# Designing a nanobody against the ascorbate-specific phosphotransferase IIB component

The target, a bacterial ascorbate-specific phosphotransferase enzyme IIB component: MLKVIAACGSGMGSSQIIKMKIGKVFKKLGIDVTIQHNSVGEAKSQASSFDVVFCSEVLKSNFKRAEESGTIIIGLKNILSEQEMEEKVIEQIVNKK

The starting binder, a nanobody of 123 residues: QLQLVETGGGLVKPGGSLRLSCVVSGFVVRASGMAWVRQAPGKELEWVSSIMAIRDLIYYEDSVKGRFTISTDNAKNTLYLQMSSLKPEDTAVYYCARASSNDLTTVGSMAHWGQGTQVTVSS

Modelled complex:
């Protein structure tokens, strides 16, 4: 079961919607996950203990240390886009060697 | 519909080699704990090897270390067991299984199973 964390900026009132969309994408692809949602600062401090971080694409640099330790960082141009989520999960998780 | 299909079993002489394949549909092998489990005639299920590729985790039962290699081909969604230096004691039905938890090495933690492939090691 993969540990997933969604990191979004302060004041994202749709955090449950983002968590639900990520869960839906993983379920469609046949991947068992647990999903936690946190601010960028909280996610940064925990990221290395997670398998996958979702964040806004412009915020990926906050997770460089976790990426170097093996965490997969998925940056989204549109953090509400299930289509973009699915495309990047396929590219970075399903098809990655 | 989840499906695991083992192939590659057969009859081989002691010291020989076989590669078992497990083709998976309905879930992603790279992101799953995957295992090989075997059952010799009249014996209990014995865990053989496990992999969780996304975490770079690989485990072997002591009697197969150095002889068996577990691997995945993530593009084909396929699990492999390369068996070499085979012994008569390796004779069994070999099952591909998906772990239902983070306990990758206990038979009781396996949730989804293939139908098995027979490996016979005999002179």
């Amino acid at each position: 079961m993969l540990k997933v964390i969604a990191a979004c900026g302060s004041g994202m009132g749709s955090s449950q919607i983002i968590k639900m969309k990520i869960g839906k994408v993983f379920k469609k692809l046949g991947i068992d996950v647990t999903i936690q949602h946190n601010s960028v600062g909280e996610a940064k401090s925990q990221a290395s203990s997670f398998d996958v971080v979702f964040c806004s694409e412009v915020l990926k640099s906050n997770f460089k240390r976790a990426e170097e330790s093996g965490t997969i960082i998925i940056g989204l141009k549109n953090i509400l886009s299930e289509q973009e989520m699915e495309e990047k999960v396929i590219e970075q998780i399903v098809n990655k060697k | 519909q989840l499906q695991l299909v083992e192939t590659g079993g057969g009859l081989v002489k002691p010291g020989g080699s076989l590669r078992l394949s497990c083709v998976v549909s309905g879930f992603v092998v790279r992101a799953s704990g995957m295992a090989w489990v075997r059952q010799a005639p009249g014996k209990e299920l014995e865990w053989v090897s496990s992999i969780m590729a996304i975490r770079d985790l690989i485990y072997y039962e002591d009697s197969v270390k150095g002889r068996f290699t577990i691997s995945t081909d993530n593009a084909k969604n396929t699990l492999y067991l390369q068996m070499s230096s085979l012994k008569p004691e390796d004779t069994a039905v070999y099952y591909c299984a998906r772990a239902s938890s983070n306990d990758l090495t206990t038979v009781g933690s396996m949730a989804h199973w293939g139908q098995g492939t027979q490996v016979t090691v005999s002179s």

Numbering runs sequentially along each chain and follows no antibody scheme. All structures and outcomes here are computed predictions, with no assay behind them.

The site lies around the target's N-terminus, where L2, I31, I72 and I93 offer hydrophobic surface alongside the acidic loop residues D32 and D51. The nanobody's CDR1 lies against target G30 and I31, CDR2 sits by target L2 and D51, and CDR3 reaches target D32. Each variant is built on, and compared with, the best design so far, which we call the template.

## First contacts across the three loops

We begin with M to R at position 52, in CDR2, where the methionine only grazes target M1 and L2. With this mutation, binding is expected to increase relative to the template. The arginine forms a salt bridge with target D51 and a hydrogen bond to the M1 backbone. Binder R55 gives up its own bond to M1 and engages the backbone of target S48 and F50. The gain probably comes from placing a second positive, hydrogen-bonding side chain beside D51. R52 joins the template.

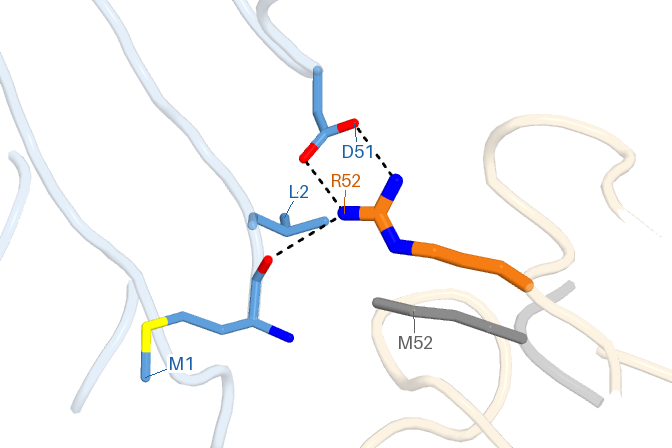
M to R at position 52, with the old side chain in gray, the new one in orange, and target M1, L2 and D51 in blue. In every panel, a dashed line is a polar contact in that particular model; the text follows the consensus of the predictions, so the two can differ.

In CDR1, V to W at position 28 comes with R to Y at position 30. The valine rests on target I31, while the arginine bonds to the backbone of target I93 and lies against K96. Under these mutations, predicted binding is far worse, and no reliable pose emerges. The rings may be too bulky here, though we cannot blame either alone.

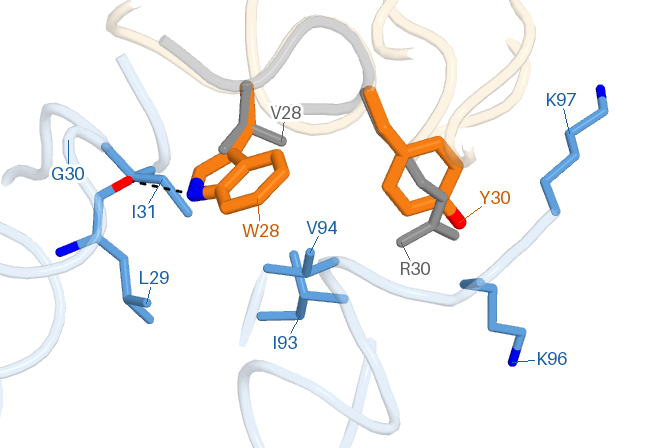
V to W at position 28 and R to Y at position 30, near target G30, I31, I93 and K96.

In CDR3, R to K at position 98 is paired with S to T at position 101. The arginine forms a salt bridge with target D32, and the serine has no lasting contact. The thing to know about this pair is that it strengthens the modelled interaction. Lysine keeps the bridge and threonine finds no partner, so the contacts do not explain the gain. Both mutations are carried forward.

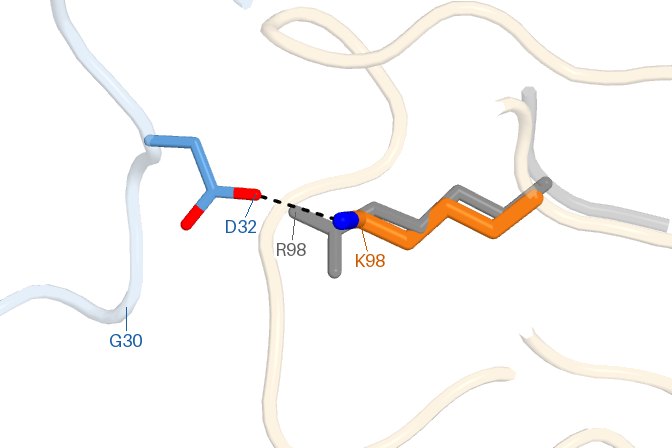
R to K at position 98, with target G30 and D32.

Next come F to L at position 27 and S to V at position 100, whose original residues brush target G30 and M1, respectively. All told, this variant is predicted to bind more weakly. The replacements touch the same residues just as lightly, but hydrogen bonds disappear elsewhere: binder R30 to target Q92, binder R52 to target M1, and binder R55 to target T71. One or both mutations may shift how the loops sit, and neither is kept.

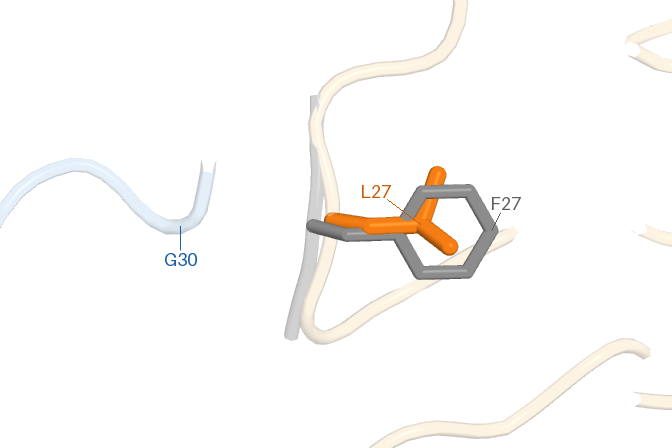
F to L at position 27, beside target G30.

## The acidic residues, target D51 and D32

R to Y at position 52 and R to M at position 55 replace both partners of target D51. In the template, R52 also bonds to the target's M1 backbone, and R55 to target T71 and the backbone of S48, F50 and G70. Relative to the template, the pair makes the nanobody a far poorer predicted binder, with no dependable placement on the target. Neither replacement is charged, and methionine's side chain cannot donate hydrogen bonds, so the polar network probably collapses.

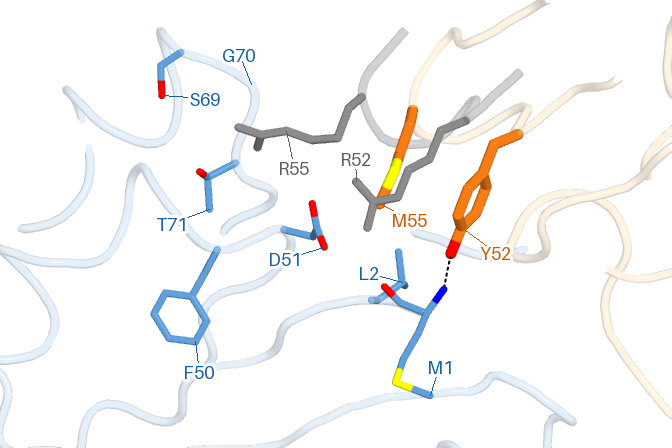
R to Y at position 52 and R to M at position 55, with target M1, F50, D51, G70 and T71.

K to V at position 98 changes only the lysine that pairs with target D32. This makes the computed interaction weaker than the template's. Valine, short and uncharged, makes no steady contact. Since arginine and lysine both reach D32, the missing salt bridge is the likely cause, and K98 stays.

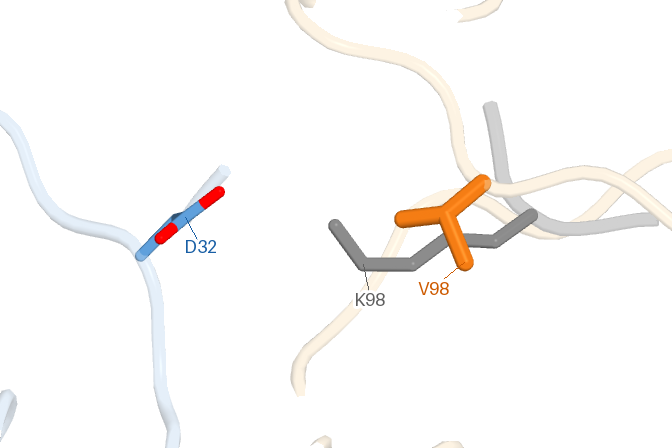
K to V at position 98, with target D32.

R to T at position 52 and R to W at position 55 again replace the arginines that engage target D51 and the nearby backbone. Binding is expected to fall sharply relative to the template, and the complex cannot be modelled with confidence. A small hydroxyl side chain and a large indole can each donate a hydrogen bond, but together they apparently cannot stand in for the arginines' charge and reach.

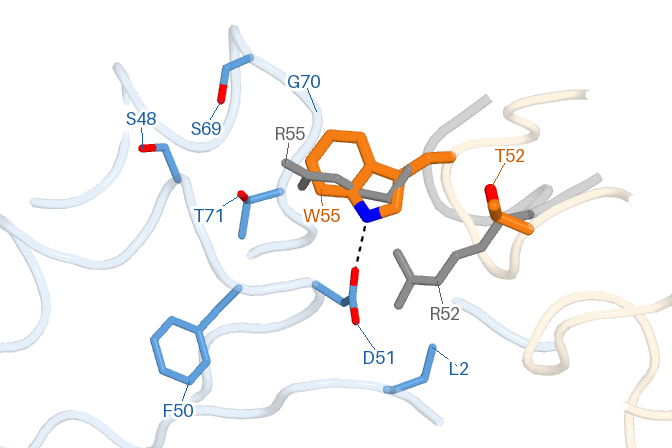
R to T at position 52 and R to W at position 55, with target S48, F50, D51 and T71.

## The hydrophobic surface around target L2

A to V at position 31 is combined with R to H at position 55. The alanine nestles against target L2 and I31, and the arginine bridges to target D51. Under this pair, modelled binding is much worse, and the pose is uncertain. Valine may crowd its neighbours, while histidine is shorter than arginine and mostly neutral. Either could be responsible.

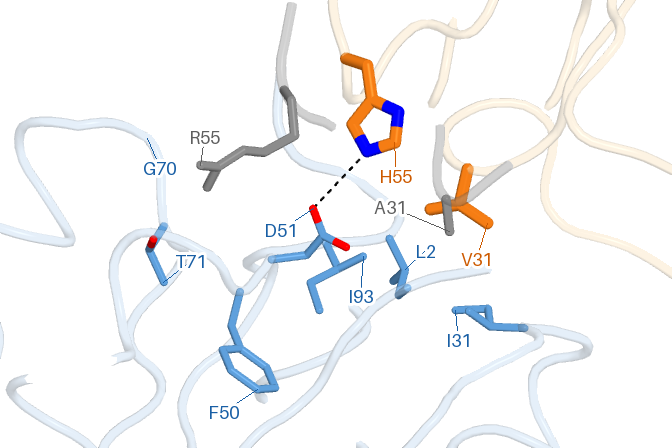
A to V at position 31 and R to H at position 55, with target L2, I31, D51 and T71.

G to P at position 26 accompanies I to W at position 54. The glycine skims target G30, and the isoleucine sits against target L2 and I72. The point here is that the pair greatly weakens the predicted interaction, leaving no trustworthy pose. Proline could strain the start of CDR1, or tryptophan could overfill the isoleucine's space.

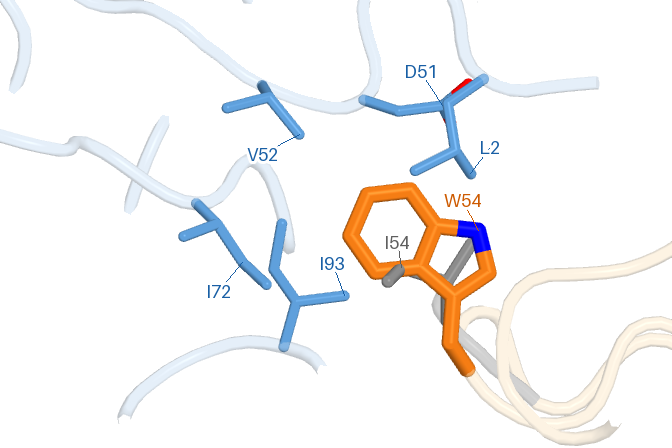
I to W at position 54, with target L2, D51, V52, I72 and I93.

A to N at position 31 alters only the alanine that touches target L2 and I31. All told, this variant is expected to bind far more weakly, and it finds no convincing position on the target. A larger, polar amide probably fits badly against these aliphatic side chains. The template is unchanged.

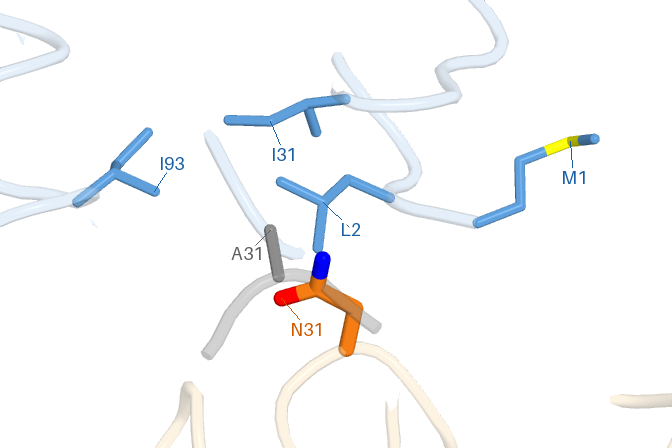
A to N at position 31, with target M1, L2, I31 and I93.

## The outlying parts of CDR3 and CDR2

D to Y at position 103 and S to T at position 109 affect CDR3 residues with no stable target contact. Relative to the template, they make the nanobody a better predicted binder. Neither new residue holds on to the target either, so direct contacts offer no explanation. A change in loop shape or the loss of a negative charge might contribute. Both mutations enter the template.

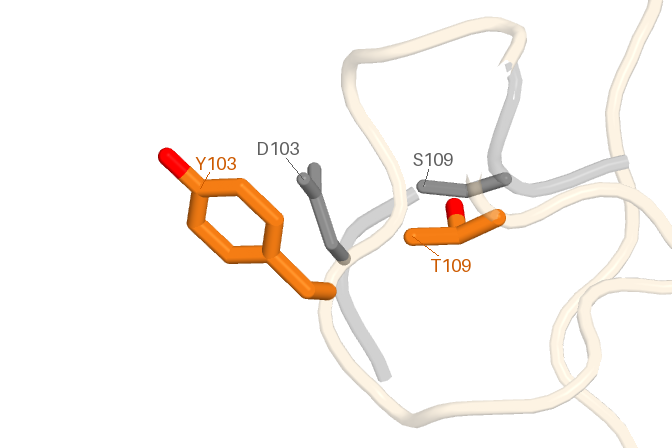
D to Y at position 103 and S to T at position 109, with no target residue near enough to draw.

D to G at position 56 and G to S at position 108 also change residues without a regular partner on the target. They make the modelled interaction neither appreciably stronger nor weaker. The replacements remain unengaged, which probably explains the tolerance, and the template stands.

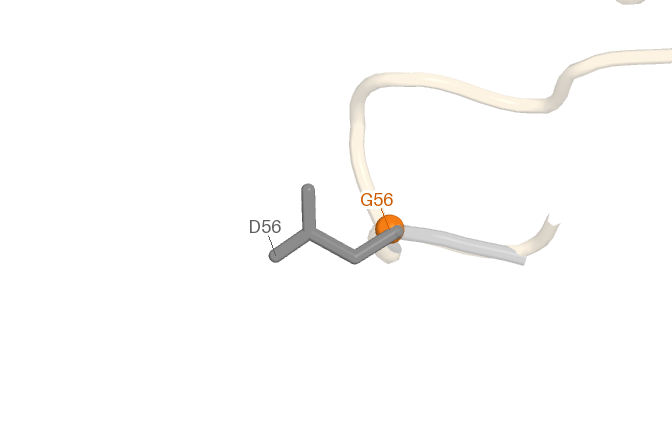
D to G at position 56, with no target residue within drawing range.

## Around the target's N-terminus

A to F at position 31 returns to the alanine against target L2 and I31. With this mutation, binding is expected to drop steeply, and no well-defined pose results. Phenylalanine is hydrophobic yet suffers as asparagine does, which suggests that size is the main constraint.

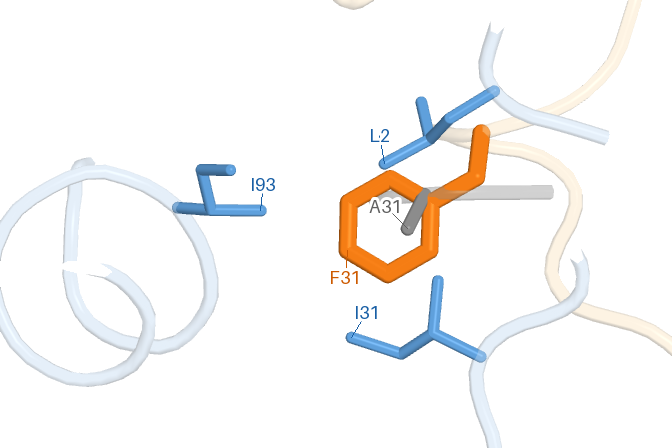
A to F at position 31, with target L2, I31 and I93.

R to K at position 52 replaces the arginine that links target D51 and the M1 backbone. Under this mutation, predicted binding is far worse. Yet lysine makes both interactions, and binder I54 even gains contact with target I93, so the contacts do not account for the loss. Arginine's flat guanidinium group may span the two partners with better geometry. Charge alone seems insufficient, and R52 stays.

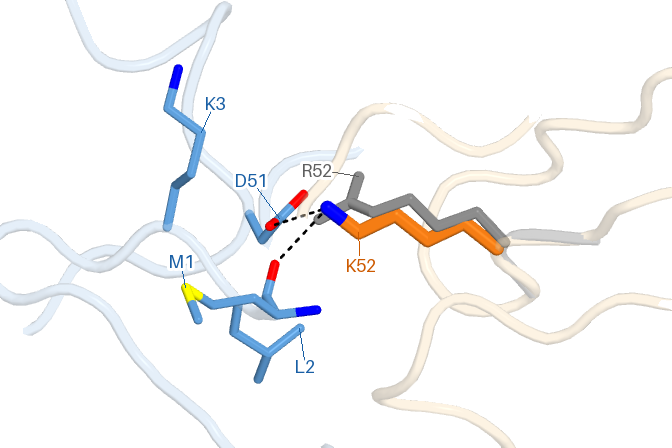
R to K at position 52, with target M1, L2, K3 and D51.

F to Y at position 27 comes with I to Y at position 54. The phenylalanine lightly touches target G30, and the isoleucine lies on target L2 and I72. What matters is that the pair markedly weakens the computed interaction. Binder Y27 sits more fully on G30, and Y54 keeps the isoleucine's partners while adding packing and a backbone hydrogen bond at target D51. However, binder R30, R52 and R55 lose their bonds to the backbone of target Q92, M1 and S48, respectively. The local gains may come at the price of displacing the arginines, and neither mutation is kept.

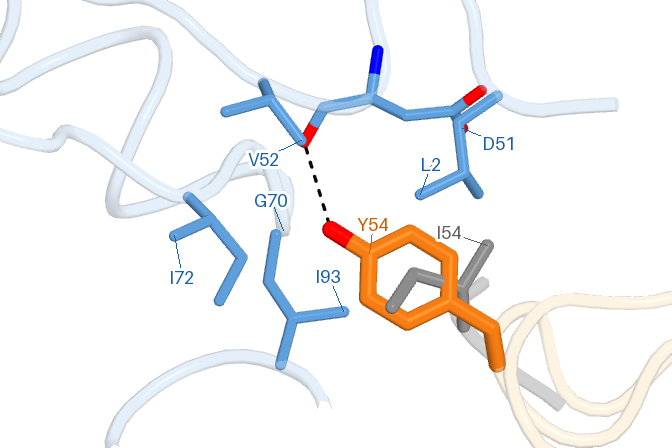
I to Y at position 54, with target L2, D51, I72 and I93.

A to Y at position 31 is paired with N to A at position 102. The alanine contacts target L2 and I31, while the asparagine rests on target M1 and bonds to its backbone. Altogether, the variant is predicted to bind much more weakly. Binder Y31 retains the packing and forms a backbone-to-backbone bond with M1, but A102 loses hold.

The rest of the interface rearranges too. Binder I54 and D56 engage target K96, and binder R55 leans on target G70 but loses its salt bridge to D51. Binder V28 leaves target I31, and binder R30 releases target Q92. This would fit a bulky residue at position 31 pushing the nanobody out of register, although losing the asparagine may also matter. The template stands.

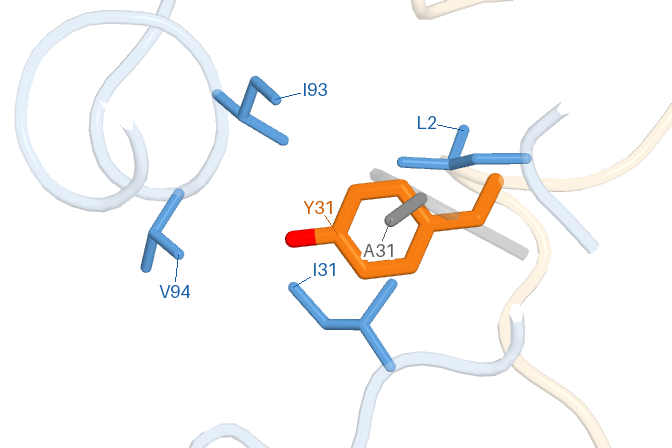
A to Y at position 31, with target L2, I31, I93 and V94.

## The middle of CDR3

T to S at position 106 removes a methyl group from a residue with no persistent target contact. Relative to the template, it leaves the nanobody a roughly equivalent predicted binder. Serine is likewise unengaged, so the methyl probably matters little, and threonine is retained.

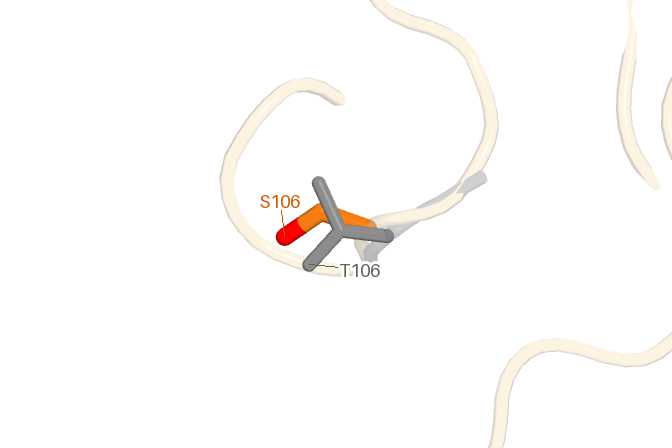
T to S at position 106, with no target residue close enough to show.

## The whole interface

The best design carries M to R at position 52, R to K at position 98, S to T at position 101, D to Y at position 103 and S to T at position 109. It is predicted to bind far better than the starting nanobody, with moderate confidence in the modelled interface.

Its sequence: QLQLVETGGGLVKPGGSLRLSCVVSGFVVRASGMAWVRQAPGKELEWVSSIRAIRDLIYYEDSVKGRFTISTDNAKNTLYLQMSSLKPEDTAVYYCAKASTNYLTTVGTMAHWGQGTQVTVSS

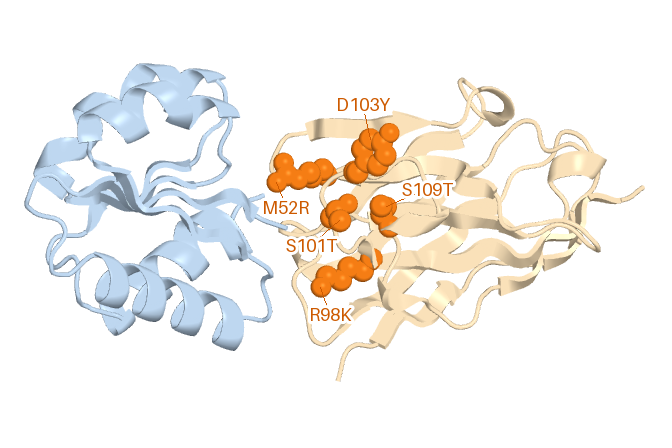
The final complex, with the target in pale blue, the binder in pale orange, and side chains that differ from the start as orange spheres.

The predictions favor positive side chains facing the target's two aspartates. Binder R52 and R55 share target D51 and bond to the surrounding backbone, and at position 52 even lysine is a poor substitute. At binder position 98, either lysine or arginine can pair with target D32.

On the hydrophobic surface, they favor compact aliphatic residues: binder V28 on target I31, binder A31 on target L2 and I31, and binder I54 on target L2 and I72. The case is firmest for the alanine, since positions 28 and 54 change only alongside other mutations. Binder R30 and N102 add hydrogen bonds to the target backbone, though their separate contributions are untested.

The models argue against enlarging binder position 31, putting aromatic rings at 28 or 54, removing the charges at 52, 55 or 98, and trading the arginines' hydrogen bonds for extra packing. The CDR3 positions that lack target contact appear to leave the most room for variation.